Mutating a nanobody against a SnoaL-like domain-containing protein

An exposed β-strand poses an awkward chemical problem: its backbone offers hydrogen bonds only to a closely aligned partner, while its side chains may call for quite different neighbours. The site on this SnoaL-like domain-containing protein from Gammaproteobacteria has such a strand, mixing acidic groups with leucines, beside a short loop. All structures and binding outcomes here are computed by prediction, and none is measured.

Target sequence: MTTSETTIRAYIDAYNAFDIGKMCSLMHDDILFENITGEAVNLRTSGLDEFRQTAEQGKVWFSERLQTIKRIEDAGSHNVVEISYTAIVAVDLPNGLKKGDDLSLEGVSHFYITDGKISILRDFS

Starting nanobody (VHH): QVQLQESGGGLVQAGGSLRLSCAASGHISSINAMGWFRQAPGKEREFVGAISWSRDSTSYADSVKDRFTISRDNAKNTVYLEMNNLKPEDTAVYYCAASEAHILYFRAPKNLNYWGQGTQVTVSS

Predicted starting complex, target first:
Amino acid sequence: MTTSETTIRAYIDAYNAFDIGKMCSLMHDDILFENITGEAVNLRTSGLDEFRQTAEQGKVWFSERLQTIKRIEDAGSHNVVEISYTAIVAVDLPNGLKKGDDLSLEGVSHFYITDGKISILRDFS
Amino acid sequence: QVQLQESGGGLVQAGGSLRLSCAASGHISSINAMGWFRQAPGKEREFVGAISWSRDSTSYADSVKDRFTISRDNAKNTVYLEMNNLKPEDTAVYYCAASEAHILYFRAPKNLNYWGQGTQVTVSS
Repeated sequence: MTTSETTIRAYIDAYNAFDIGKMCSLMHDDILFENITGEAVNLRTSGLDEFRQTAEQGKVWFSERLQTIKRIEDAGSHNVVEISYTAIVAVDLPNGLKKGDDLSLEGVSHFYITDGKISILRDFS
Repeated sequence: QVQLQESGGGLVQAGGSLRLSCAASGHISSINAMGWFRQAPGKEREFVGAISWSRDSTSYADSVKDRFTISRDNAKNTVYLEMNNLKPEDTAVYYCAASEAHILYFRAPKNLNYWGQGTQVTVSS
């Protein structure tokens, strides 16, 4: 298992445990995070402070969440990670999702890792 | 424009199973998600579940998530709803719907571009 794969798996484990501190510890201070739904960037954060605030909101919106790694592919400049994402909605959301709704989303994450830490993370769904 | 045609409705005894089909025709390249709503007499139309047209992403309402399964056959432009362990409260007209938007927005009827005519499901005690 490569050093990059170790970092990726540690990040996903922390995500699944709702461990925001651990997630942040695996990232560079100037981390760029983007969440992309279809072709639209619907969320972008720059730096750990913005990322942390966003990650803490996720704990409010979902009572359960699980990212399962299906495949990790080294694309040279970054790793392409195929992910199955499941979640249970914890509160009614503006987009129409209701508390108790069950989500199962297939997606891909791009991890750019520099000096053993994540510098760019893009989540595609 | 897109036309949706449901089939497979009928009368079934409690505890039984039924499979609904929804065939899409016309300009189907614009569709990103398809799924099902239902409406019992005297009640508002309620979300049942949805599936992404290009990914294996799904969403289910809490009331059905352990009993109903959505699948698709892209070669036939068809989405299916497998309903198991049916209960009298599942009695409703089931409507197929399709959206040009991402599956995450399917829950809100205002985001849905196309609707079928509906098929009756009646579950006897």

Numbering runs sequentially along each chain, without an antibody scheme. In the starting model, the binder's CDR2 and adjoining framework lie along the target from Gly100 to Glu106. Binder Thr58 and Tyr60 pair backbone to backbone with target Ser104 and Asp102, while CDR3 reaches the target's Asn95 loop, Thr37 and Ser125. Every mutation is in the binder, and each candidate is built on and compared with the running best, initially this design.

1. The candidate mutates serine 57 to histidine, threonine 58 to asparagine and serine 59 to asparagine in CDR2, and leucine 104 to tyrosine in CDR3. The predicted effect is strongly negative. Binder Ser57 and Thr58 originally hydrogen-bond to the target strand, and both Ser57 and Leu104 rest against target Leu105. The mutant has no reliable docked position, possibly because larger side chains crowd the strand pairing.

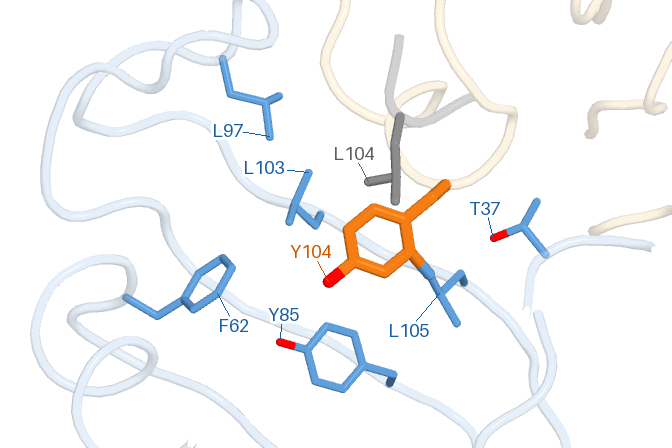
Leucine 104 to tyrosine near target Leu97, Leu103 and Leu105, with the old side chain gray, the new one orange and target residues blue. Dashes in these pictures mark polar contacts in a single prediction; a bond that most other predictions lack is treated as absent in the text.

2. Serine 59 to isoleucine comes with arginine 107 to tyrosine in CDR3, and the predicted effect is sharply negative. Binder Ser59 only grazes target Leu97, Asp102 and Leu103, whereas Arg107 lies along the loop and forms a salt bridge with target Asp101. The model cannot place the mutant convincingly, and either added bulk or the lost charge could be responsible.

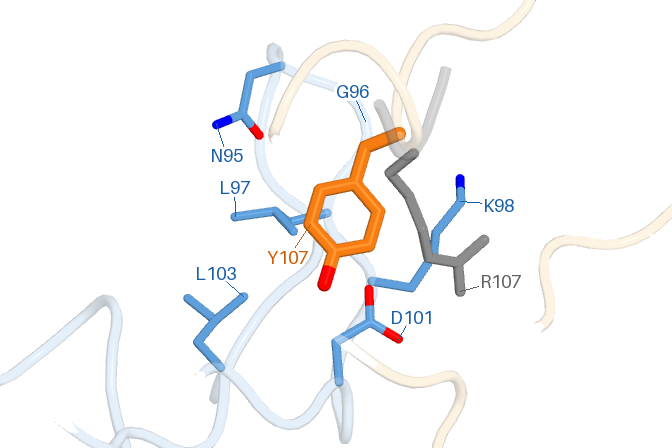
Arginine 107 to tyrosine, overlaid on the earlier pose, with target Gly96, Leu97 and Asp101.

3. Mutating serine 57 to lysine and arginine 107 to serine has a large negative predicted effect. The binding arrangement becomes uncertain. Lysine lacks the short hydroxyl suited to bonding with the backbone of target Glu106, and serine is probably too small to cover target Gly96 and Leu97.

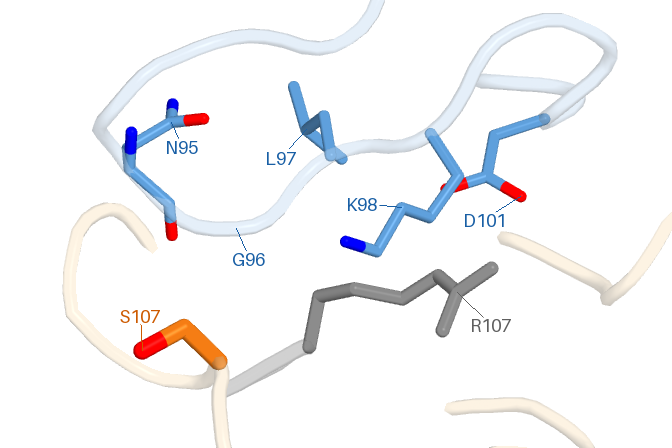
Arginine 107 to serine, superimposed on the earlier pose, with target Leu97, Lys98 and Asp101.

4. For aspartate 56 to asparagine in CDR2 and alanine 108 to glutamine in CDR3, the predicted effect is heavily negative. The original residues respectively touch target Glu106 and skim target Asn95. Removing an acid beside a glutamate looks harmless, so these contacts do not explain why no dependable complex emerges.

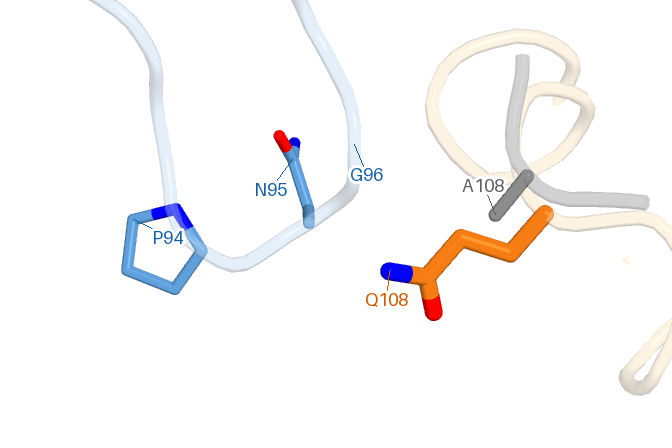
Alanine 108 to glutamine beside target Pro94, Asn95 and Gly96.

5. Aspartate 56 to threonine is paired with serine 59 to glycine. The predicted effect is strongly negative. Both residues flank the binder's backbone link to target Ser104, and the mutant's placement is unresolved. Glycine may loosen a segment that needs to stay extended, although its role is not isolated.

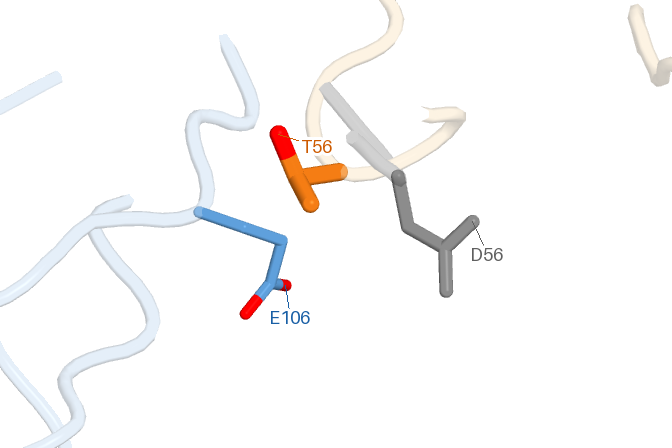
Aspartate 56 to threonine, laid over the earlier pose, beside target Glu106.

6. A large negative predicted effect follows from serine 59 to proline with leucine 104 to lysine. No trustworthy docking remains. Proline could distort the backbone between binder Thr58 and Tyr60, while lysine would put a charge where leucine meets the nonpolar target Leu105.

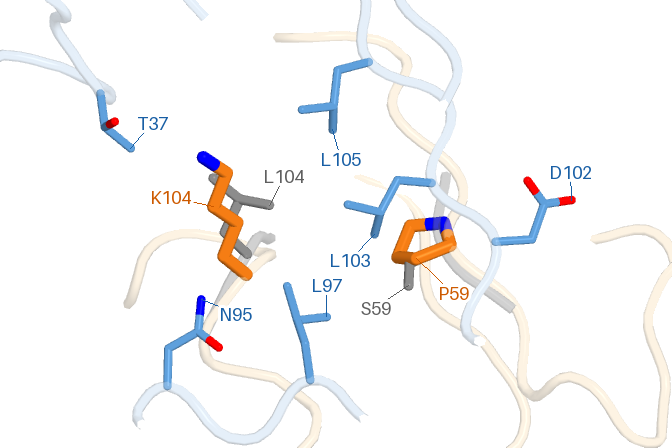
Leucine 104 to lysine and serine 59 to proline, overlaid on the earlier pose, with target Asp102, Leu103 and Leu105.

7. Alanine 108 to leucine is made alone, and its predicted effect is positive. Where alanine scarcely reaches target Asn95, leucine packs against it, plausibly supplying missing surface. Elsewhere, binder Ser59 gains a hydrogen bond to the backbone of target Asp102, the backbone of binder Asp62 bonds to target Asp101, and binder Leu104 reaches target Leu103. Binder Tyr105 leaves target Asn95, and binder Arg107 loses some packing but keeps its salt bridge. This candidate becomes the running best.

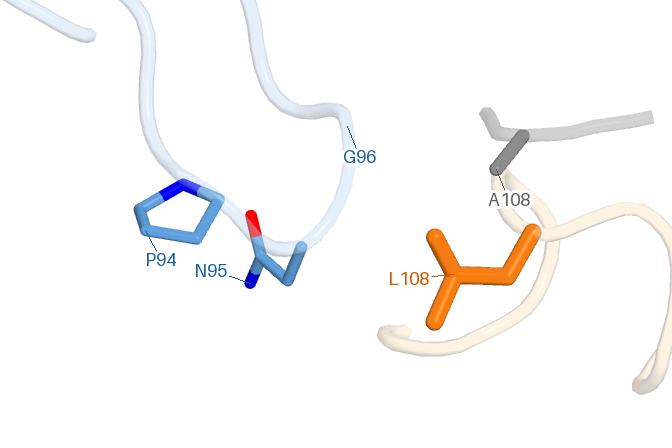
Alanine 108 to leucine next to target Pro94, Asn95 and Gly96.

8. The candidate combines arginine 55 to aspartate and serine 57 to lysine in CDR2 with isoleucine 103 to threonine and leucine 108 to asparagine in CDR3. Its predicted effect is severely negative. Aspartate would face a like charge at target Glu106, and the mutations also remove the Ser57 hydroxyl and the leucine against target Asn95. Any of these might account for the lack of a credible complex.

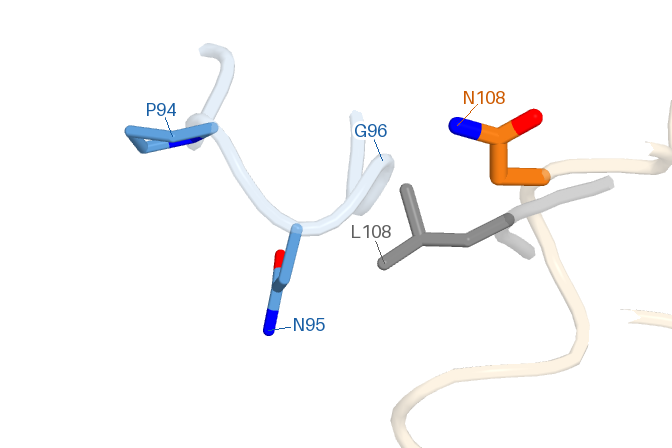
Leucine 108 to asparagine, set on the earlier pose, with target Pro94, Asn95 and Gly96.

9. With arginine 55 to lysine and, in CDR3, proline 109 to glutamate, the predicted effect is positive. Arginine leans on target Glu106, whereas lysine only brushes it and Ser125; position 109 has no persistent target contact either way. The gains lie elsewhere: the backbone of binder Leu104 hydrogen-bonds to target Asn95, and binder Tyr105 returns to that residue. Removing proline may let CDR3 settle, but the mutations are not tested separately. Both enter the running best.

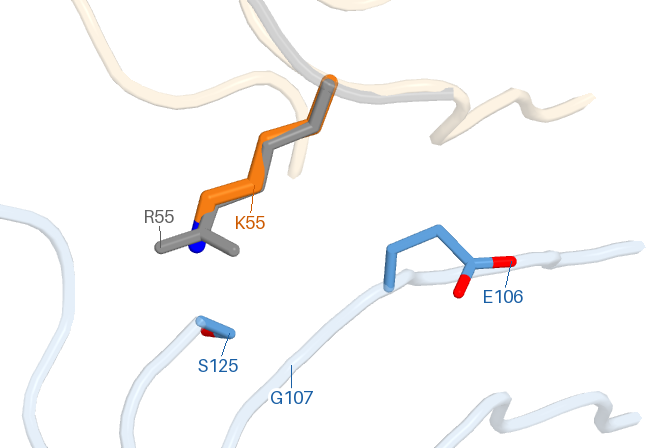
Arginine 55 to lysine near target Glu106 and Ser125.

10. Threonine 58 to phenylalanine, together with histidine 102 to arginine in CDR3, gives a strongly negative predicted effect. Binder Thr58 pairs with target Ser104, while His102 sits against target Thr37 and Ser125 and bonds to the latter's backbone. The mutant cannot be positioned with confidence, suggesting that at least one site tolerates a larger residue poorly.

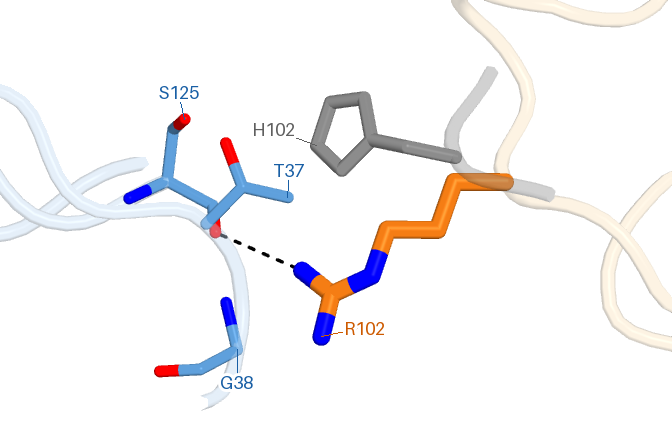
Histidine 102 to arginine with target Thr37, Gly38 and Ser125.

11. The mutations are aspartate 56 to asparagine, serine 57 to tyrosine, serine 59 to tyrosine and, in CDR3, tyrosine 105 to isoleucine. The predicted effect is sharply negative. In the running best, the serines bond to the target backbone at Glu106 and Asp102, and binder Tyr105 bonds to target Asn42. The mutant finds no well-defined position. Aromatic rings probably hold their hydroxyls too far out to replace the serines, and isoleucine has no hydroxyl.

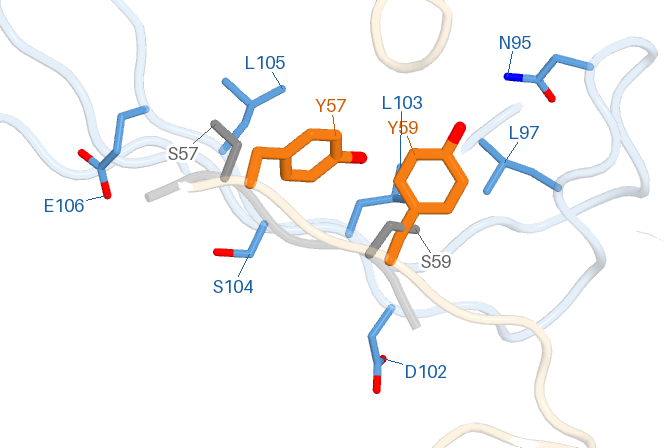
Serine 57 to tyrosine and serine 59 to tyrosine along target Asp102 to Glu106.

12. Asparagine 32 to glutamate in CDR1 accompanies alanine 101 to glutamate, arginine 107 to tyrosine and lysine 110 to glutamate in CDR3. Here the predicted effect is positive. Tyrosine gives up the salt bridge to target Asp101 but covers target Asn95 as well as Gly96 and Leu97; a flat ring may suit this glycine-containing loop. Binder Tyr105 leaves target Asn95, while binder Ser59 gains packing with target Leu103, and Tyr60 gains packing and another hydrogen bond with target Asp102. The glutamates make no lasting target contact, though they could act through charge or loop shape, so tyrosine cannot take sole credit. Its different fate in candidate 2 may reflect the accompanying isoleucine or the earlier background. All four mutations join the running best.

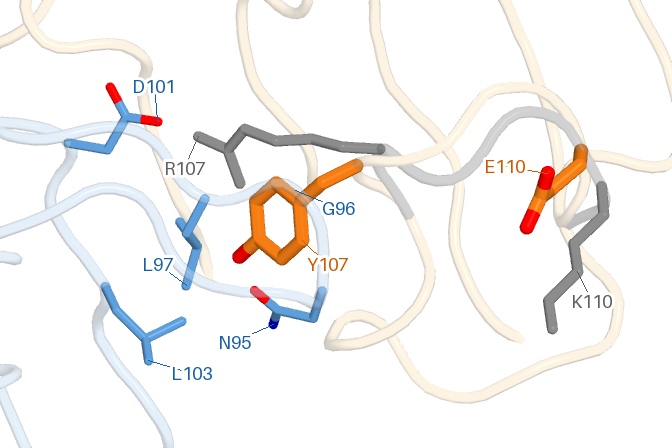
Arginine 107 to tyrosine and lysine 110 to glutamate, with target Asn95, Gly96, Leu97 and Asp101.

13. Aspartate 56 to arginine is combined with tyrosine 107 to arginine, leucine 108 to alanine and leucine 112 to glutamine in CDR3. The predicted effect is strongly negative. The binder still docks: its Arg56 meets target Glu106, Arg107 restores the salt bridge to target Asp101, and Tyr105 regains target Asn95. However, position 108 loses target Asn95 and Gly96, and the recent gains at binder Ser59 and Tyr60 disappear. Position 112 stays clear of the target. Complementary charges apparently cannot make up for the lost fit.

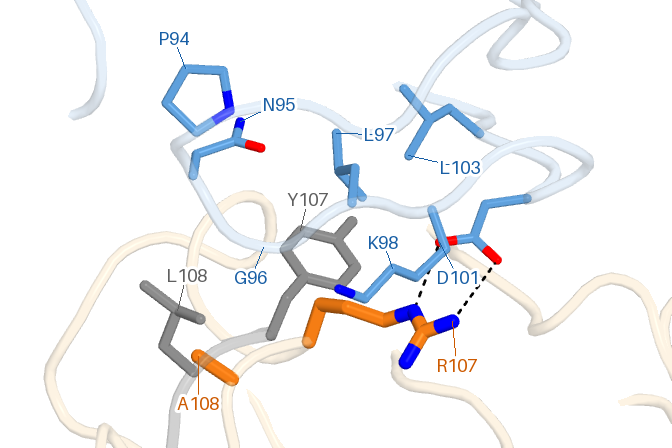
Tyrosine 107 to arginine and leucine 108 to alanine, with target Asn95, Gly96, Lys98 and Asp101.

14. Aspartate 56 to phenylalanine plus isoleucine 103 to leucine yields a large negative predicted effect. The original aspartate only skirts target Ser104 and Glu106, and the isoleucine hardly meets target Leu105. Such light contacts do not explain the loss of a reliable docked structure.

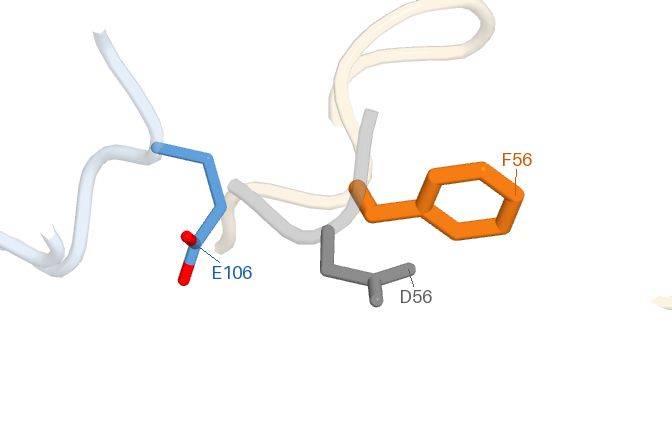
Aspartate 56 to phenylalanine, overlaid on the earlier pose, near target Glu106.

15. When leucine 104 to lysine is joined by tyrosine 107 to leucine, the predicted effect is heavily negative. Docking becomes uncertain. Lysine would bring charge against target Leu103 and Leu105, and leucine may cover target Asn95 to Leu97 less well than the ring.

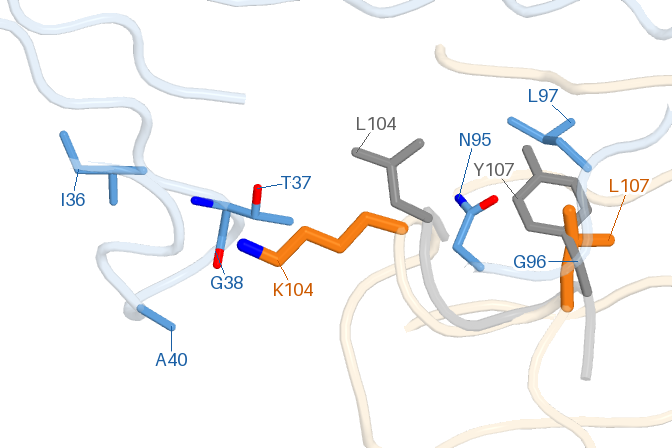
Tyrosine 107 to leucine and leucine 104 to lysine, placed on the earlier pose, with target Thr37, Asn95 and Leu97.

16. Leucine 108 to proline, on its own, has a strongly negative predicted effect. Leucine lies against target Asn95 and Gly96, and the mutant has no convincing bound position. Since the smaller alanine permits docking in other designs, proline probably disturbs the CDR3 backbone besides shortening the side chain.

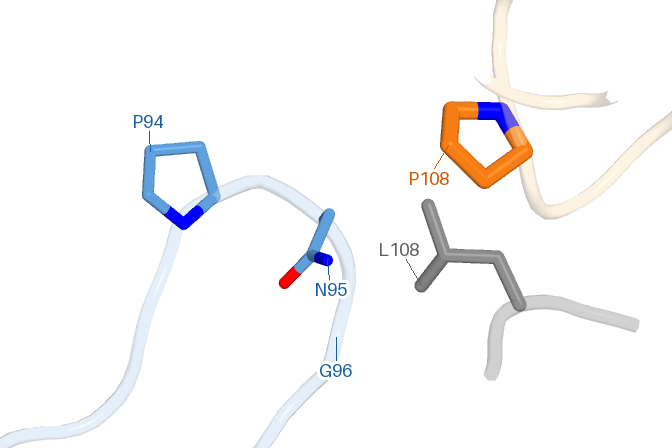
Leucine 108 to proline, superimposed on the earlier pose, beside target Pro94, Asn95 and Gly96.

The best design overall is candidate 12, which also carries the mutations of candidates 7 and 9. Its interface is confidently modelled, and its predicted binding is far better than that of the start.

Final sequence: QVQLQESGGGLVQAGGSLRLSCAASGHISSIEAMGWFRQAPGKEREFVGAISWSKDSTSYADSVKDRFTISRDNAKNTVYLEMNNLKPEDTAVYYCAASEEHILYFYLEENLNYWGQGTQVTVSS

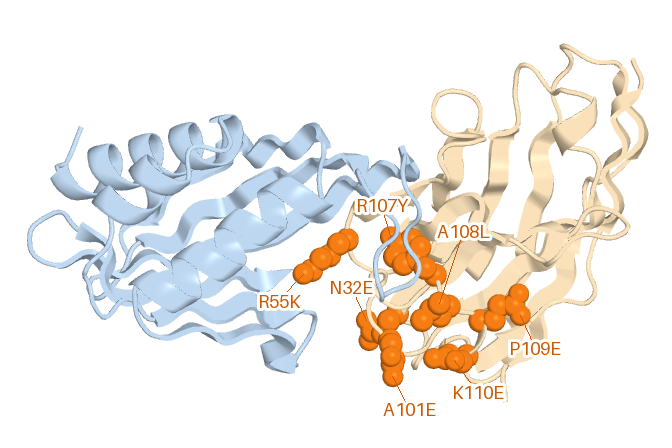
The whole final complex, with the target pale blue, the binder pale orange and side chains that differ from the start as orange spheres.

The predictions favor a binder that follows the target strand closely. Small hydroxyl-bearing residues at binder positions 57 to 59, followed by Tyr60, bond along target Asp102 to Glu106, while framework Asp62 and Lys65 hold target Gly100 to Asp102. In CDR3, the favored arrangement has histidine at 102 and tyrosine at 105 against target Thr37, and nonpolar Leu104 against target Leu103 and Leu105. Tyrosine at 107 and leucine at 108 cover the Asn95 loop, and a salt bridge to target Asp101 appears dispensable.

The predictions disfavor proline at binder position 108. They also argue against bulk at 57 to 59, glycine or proline at 59, lysine or tyrosine at 104 and replacing Asp56, although those mutations appear only in combinations. Only at position 108 is a single substitution isolated, and there the predictions favor leucine.